# A minibinder for a Clostridium DUF6291 domain-containing protein

The site on this Clostridium DUF6291 domain-containing protein posed a problem of mixed chemistry. Nonpolar side chains lay among acidic and basic ones, so a binder had to cover a greasy surface while accommodating charges of both signs. All structures and binding changes here were computed from predictions of each complex, and none was measured.

Target sequence: MAEKKSFVLYTDSRPQWEKLTDEQAGRVIKAAFTYSDIGEAPNFEAFPMEDLMFSVLKAQLDRDATKWEVSKKARSEAGKKGAEARWNKDE

Starting binder, 86 residues: SADSLPASLTVDIESDDEDDIERALNSALDFFRSVIQIVQKYGLKEVQVILTVRVKKDSELVRKYVKEIIELFKKLKRIIKRLQNQ

The predicted pose of the binder on its target:
Amino acid sequence: MAEKKSFVLYTDSRPQWEKLTDEQAGRVIKAAFTYSDIGEAPNFEAFPMEDLMFSVLKAQLDRDATKWEVSKKARSEAGKKGAEARWNKDE
Amino acid sequence: SADSLPASLTVDIESDDEDDIERALNSALDFFRSVIQIVQKYGLKEVQVILTVRVKKDSELVRKYVKEIIELFKKLKRIIKRLQNQ
Repeated sequence: MAEKKSFVLYTDSRPQWEKLTDEQAGRVIKAAFTYSDIGEAPNFEAFPMEDLMFSVLKAQLDRDATKWEVSKKARSEAGKKGAEARWNKDE
Repeated sequence: SADSLPASLTVDIESDDEDDIERALNSALDFFRSVIQIVQKYGLKEVQVILTVRVKKDSELVRKYVKEIIELFKKLKRIIKRLQNQ
């Protein structure tokens, strides 16, 4: 998570975002950046709509981060195997 | 409002790419799981939930996710009924 430099918002979530005021949406998106950077989730306890929106977004962020880490590991392992094969072949 | 949670999600999938379909269906599951979590967290006795899922292709993958969504909906109804009886 600390090394991932982006996250995605999907346009099919627009109806949920439009239920928030601009200020509420700003708080949720800033919380998404903080969560992505340091793993800290804010407390939206007094604001069920923001809490819901962030909860949905967090689940997406967690799933996308897991996919990214798996893909990163797979690319690293393939690179190591390719380098080893090339070295042995040129021996 | 603190007394009611108006929650809606529309998923309209025009892609035949199974990764796109699965991403969108997971979003629908996340939506329902989050609604249940929020209802329990705040003790909400009234929830208005609208989930619309449109997929171009009826597949075993889609049916699996739809069954899970239906089970979550049943769970939410039980939770709300229980909260209303307190």

Each mutant was built on and compared with the reference, the best design up to that point. Mutations always refer to the binder.

## The N-terminal loop and the end of helix 1

What L5Q did to predicted binding was weaken it. Leu5, in the N-terminal loop, had rested against target Pro48, Met49 and Leu52. Glutamine only grazed target Lys19, and binder Pro6 lost its contact with Met49. A polar amide probably suited this nonpolar patch poorly.

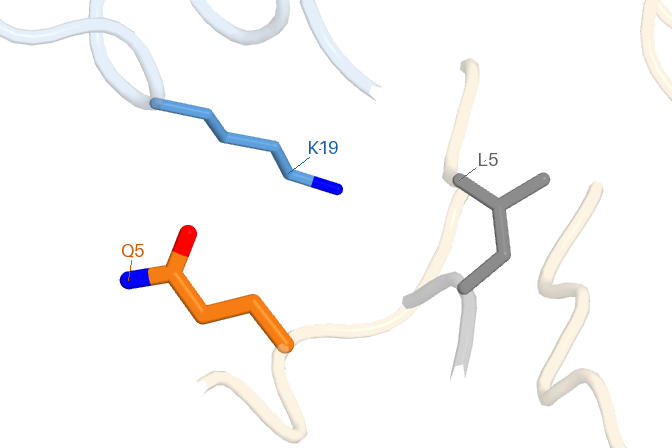
L5Q near target Lys19, with the old binder laid onto the new pose; the old side chain is gray, the new one orange and target residues blue. The close-ups each come from a single predicted structure, whose polar contacts are dashed; the description keeps to bonds found in a majority of the models.

Applied to the same reference, L5Y was predicted to be detrimental to binding. The mutant could not be placed reliably, so its contacts gave no explanation. Tyrosine's bulk and hydroxyl may have been a poor match for the space leucine filled.

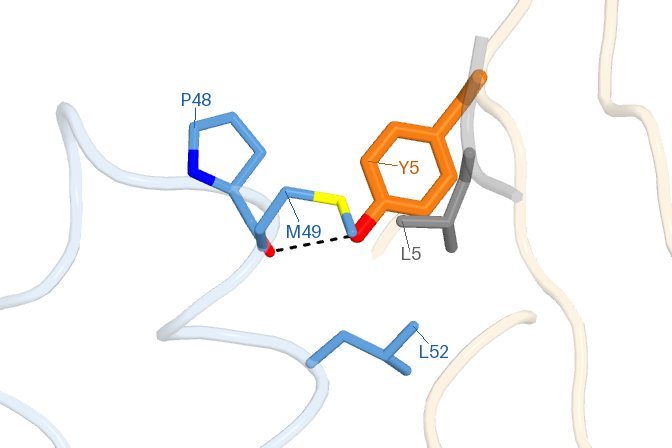
L5Y with target Pro48, Met49 and Leu52.

Carrying Y42L, the binder was expected to attach far less firmly. Tyr42, on helix 1, had hydrogen-bonded to target Asp51 and the backbone of Phe44 while lying against Glu45 and Pro48. This mutant's pose was also uncertain, but leucine has neither the ring nor the hydroxyl for that role. The starting design remained the reference.

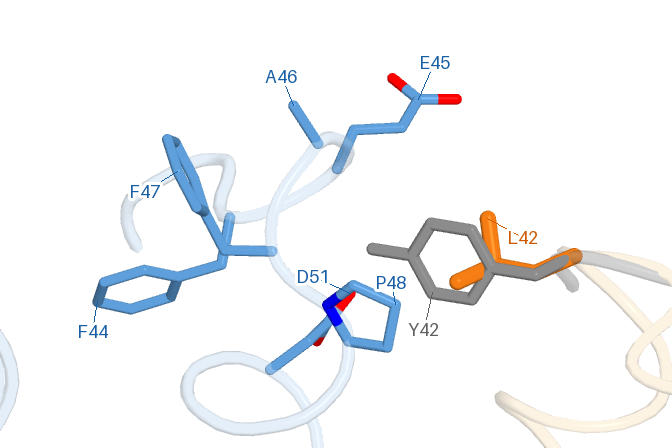
Y42L laid onto the earlier pose, with target Phe44, Glu45, Pro48 and Asp51.

## The middle of helix 1

S34V appeared to boost predicted binding and became the reference. Ser34 had hydrogen-bonded to target Ser55, whereas valine lay against Leu52, Ser55 and Val56. Covering that mostly nonpolar surface seemed worth more than the hydrogen bond, even though binder Val35 drew back from target Leu52 and binder Tyr42 from target Glu45.

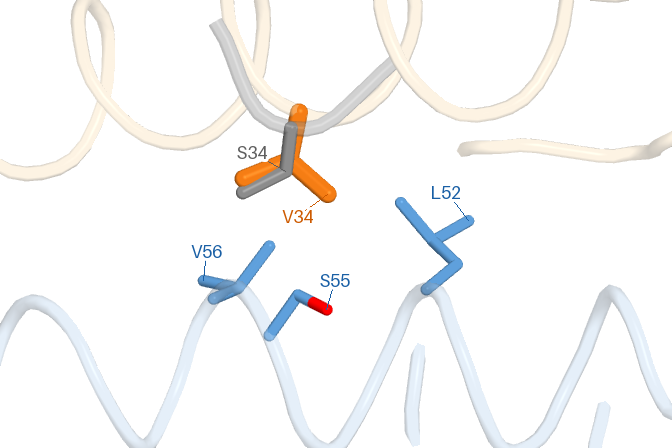
S34V with target Leu52, Ser55 and Val56.

What V34A+V35A did to modelled binding was strengthen it, and both alanines were carried forward. Ala34 only brushed the residues valine had covered, and position 35 stayed marginal to target Leu52. Elsewhere, binder Phe31 gained contact with target Val56, Ile38 reached target Pro48, and Ser8 hydrogen-bonded to target Lys19. Smaller side chains may have let the helix settle better, though neither mutation could be credited separately.

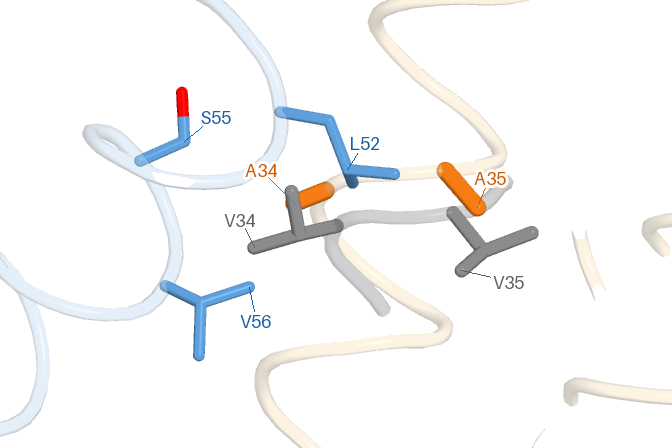
V34A+V35A with target Leu52, Ser55 and Val56.

D30E was predicted to be highly detrimental to binding and was dropped. Asp30 had touched target Ala59 and formed a salt bridge with Arg63. Glutamate kept the former contact but lost the bridge. Since the charge was unchanged, the extra methylene probably put the carboxylate out of position.

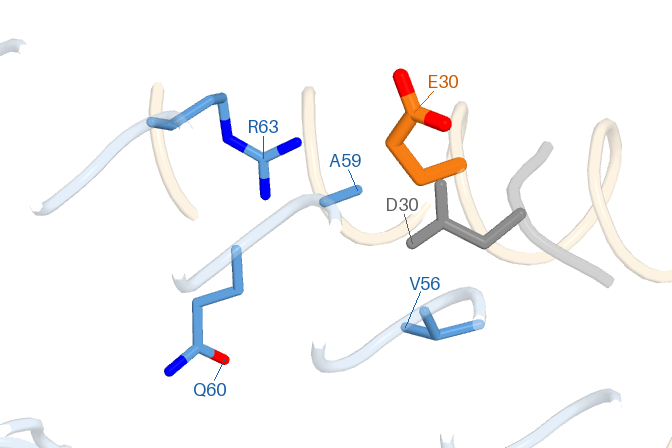
D30E with target Val56, Ala59, Gln60 and Arg63.

## The flanking loops and the start of helix 1

With L44M, the binder was expected to attach about as firmly as before. Leu44, in the loop after helix 1, had skimmed target Pro48. Methionine made fuller contact, and binder Tyr42 gained packing and a hydrogen bond with target Glu45, the latter to its backbone. These additions brought no clear benefit, and leucine stayed.

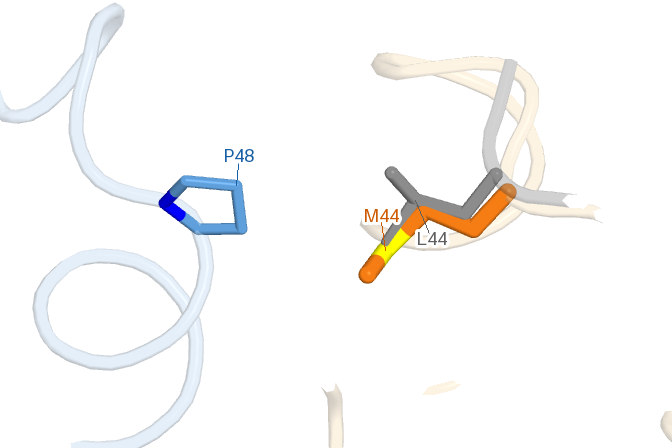
L44M with target Pro48.

A2T appeared neutral for predicted binding and was not kept. Neither alanine nor threonine made lasting contact with the target from this position near the N-terminus, which fitted the lack of effect.

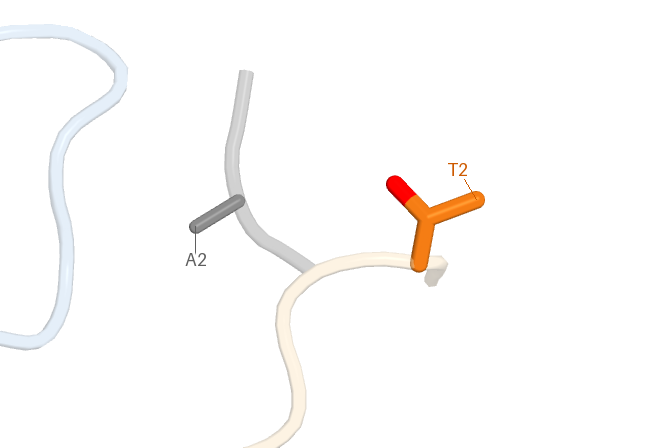
A2T, with the old binder laid onto the new pose and no target residue close enough to draw.

What R23F did to computed binding was weaken it greatly, so arginine stayed. Arg23, on helix 1, had leaned on target Tyr10 and formed a salt bridge with Asp12. Phenylalanine kept Tyr10 and added Gln60, while binder Leu44 closed on target Pro48. The extra packing apparently could not replace the charge pair.

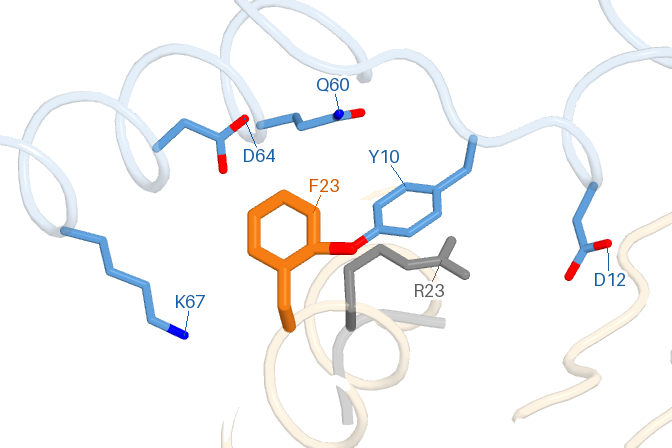
R23F with target Tyr10, Asp12 and Gln60.

## The loops and strand 1

P6D was predicted to be beneficial for binding and became the reference. Pro6 had sat against target Lys19 and Met49. Aspartate kept both contacts and added a salt bridge to Lys19, the likely source of the gain. Binder Ser8 lost its hydrogen bond to Lys19 but made one from its backbone to target Gln16. Binder Leu9 also met Gln16, and Leu5 gained contact with target Pro48.

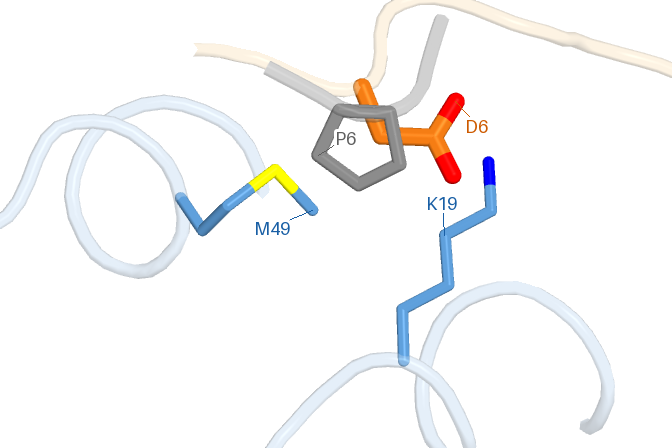
P6D with target Lys19 and Met49.

Carrying L9S, the binder was expected to attach much less firmly, and the mutant was dropped. Leu9, on strand 1, had lain against target Gln16. Serine still touched Gln16 and even hydrogen-bonded to it, but binder Ser8 lost its backbone bond there, and Asp6 lost its packing with target Lys19 and Met49. Leucine's bulk may have held the whole segment in place.

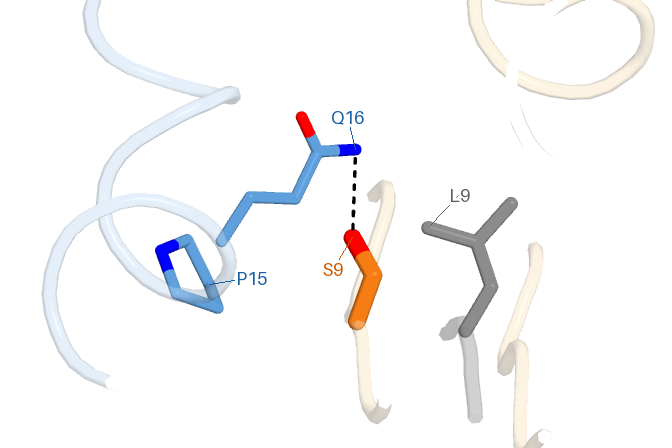
L9S with target Pro15 and Gln16, the old binder laid onto the new pose.

L44V appeared to be neutral for modelled binding and was not kept. The shorter valine made only slight contact with target Pro48, which leucine had been touching. Binder Ser8 and the Asp6 backbone gained hydrogen bonds to target Lys19, and Asp30 reached target Val56, without net benefit. As with methionine, position 44 seemed tolerant.

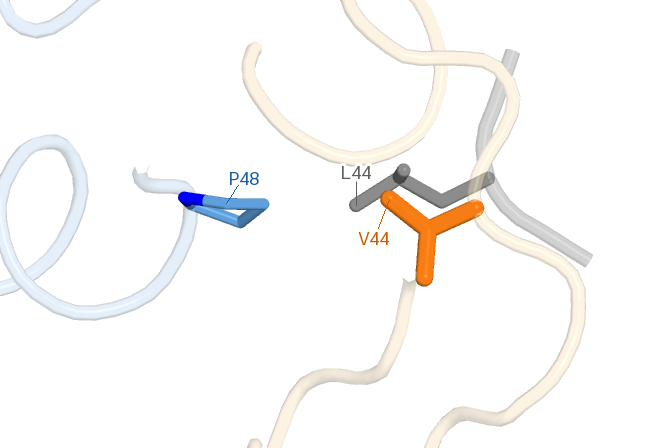
L44V with target Pro48.

What D6W did to predicted binding was weaken it sharply, so aspartate stayed. Tryptophan could not form the salt bridge and, despite its size, only glanced off target Lys19 and Met49. Binder Ser8 lost its backbone bonds to target Gln16 and Lys19, and Phe31 left target Leu52, although Asp30 reached Val56. The large ring probably unseated the loop.

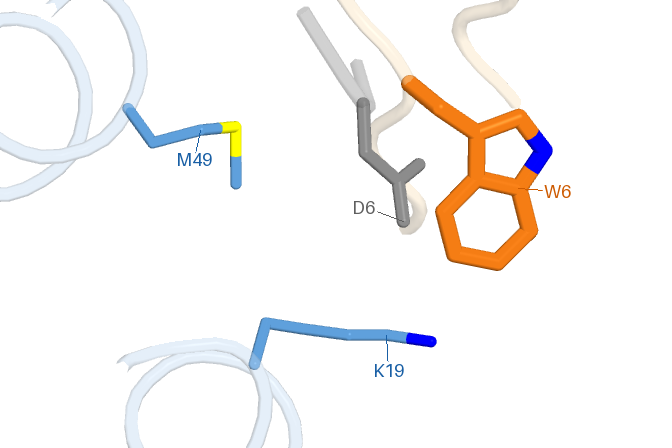
D6W with target Lys19 and Met49.

## Helix 1 and the loops on either side

D30A+L44F was predicted to be strongly detrimental to binding and was discarded. Ala30 lost the salt bridge to target Arg63 and scarcely reached Val56 and Ala59, while binder Phe44 touched target Pro48 as leucine had. Binder Asp19 paired with target Arg63 and Lys67, and Ser8 bonded to target Lys19, but Leu5 left its nonpolar patch entirely. The earlier mutants made position 30 the likelier cause, though this pair could not show it.

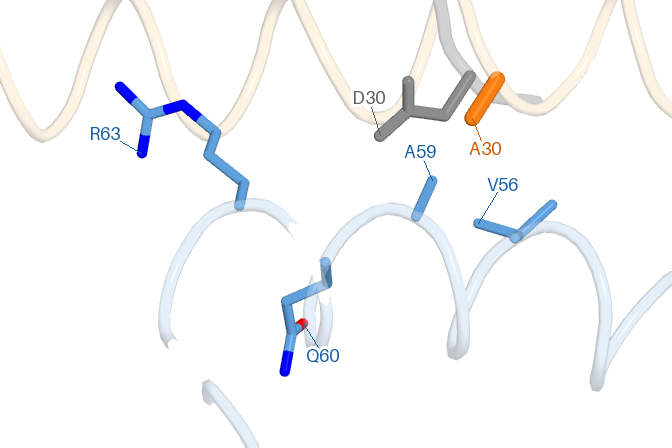
D30A with target Val56, Ala59, Gln60 and Arg63.

With D6N, the binder was expected to attach less firmly, and the reference stood. Asparagine, close to aspartate in shape but uncharged, kept only a faint contact with target Lys19, and the binder's Ser8 backbone lost its bond to target Gln16. This was the clearest sign that charge mattered at position 6.

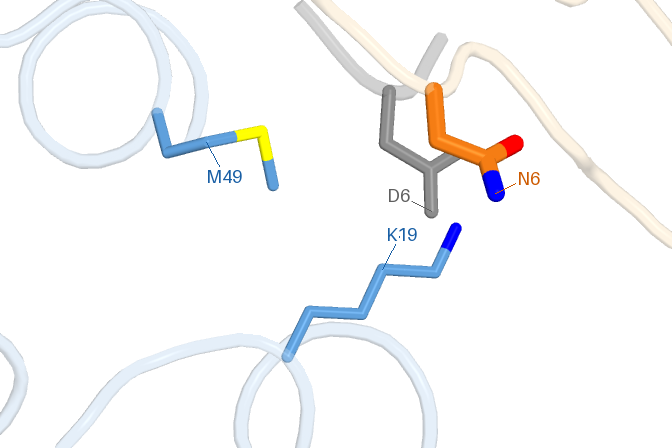
D6N with target Lys19 and Met49.

D6V appeared to compromise predicted binding severely and was not kept. Valine had no persistent contact with the target. Binder Leu5 lost target Pro48, and Ser8 and Leu9 lost their hold on target Gln16. Without the salt bridge, and with a branched side chain, the loop seemed to sit less securely.

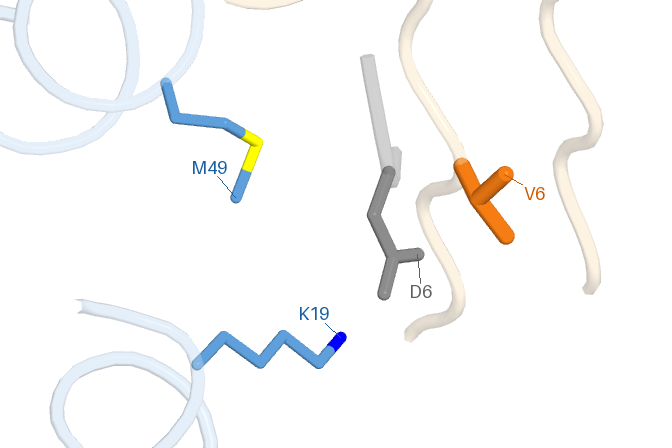
D6V with target Lys19 and Met49.

## What the target wants from a binder

The best design carried P6D+S34A+V35A. It was predicted to bind far better than the starting binder, and its interface was modelled with confidence.

Final binder: SADSLDASLTVDIESDDEDDIERALNSALDFFRAAIQIVQKYGLKEVQVILTVRVKKDSELVRKYVKEIIELFKKLKRIIKRLQNQ

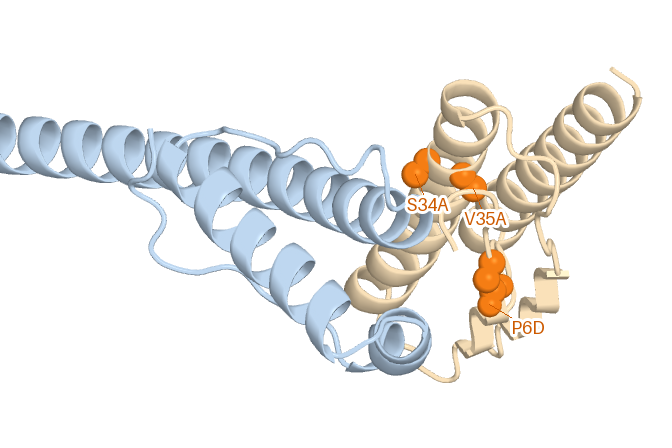
The whole final complex, with the target pale blue, the binder pale orange and side chains that differ from the start as orange spheres.

The predictions favored a nonpolar center covering target Pro48, Met49, Leu52 and Val56. Binder Leu5, Phe31 and Ile38 supplied it, though of these only Leu5 was mutated. Alanines at 34 and 35 were favored as a pair, and Leu9 was preferred to serine against target Gln16.

Around that center, they favored well-placed polar partners: binder Asp6 for target Lys19, Arg23 for target Asp12, Asp30 for target Arg63, and Tyr42 for target Asp51 and the Phe44 backbone. Binder Lys41 also paired with Asp51 but was never varied. Position 2 tolerated threonine, and position 44 methionine or valine.

The changes the predictions disfavored were glutamine or tyrosine at 5, leucine at 42, a longer acid at 30, and any tested replacement that left position 6 or 23 uncharged.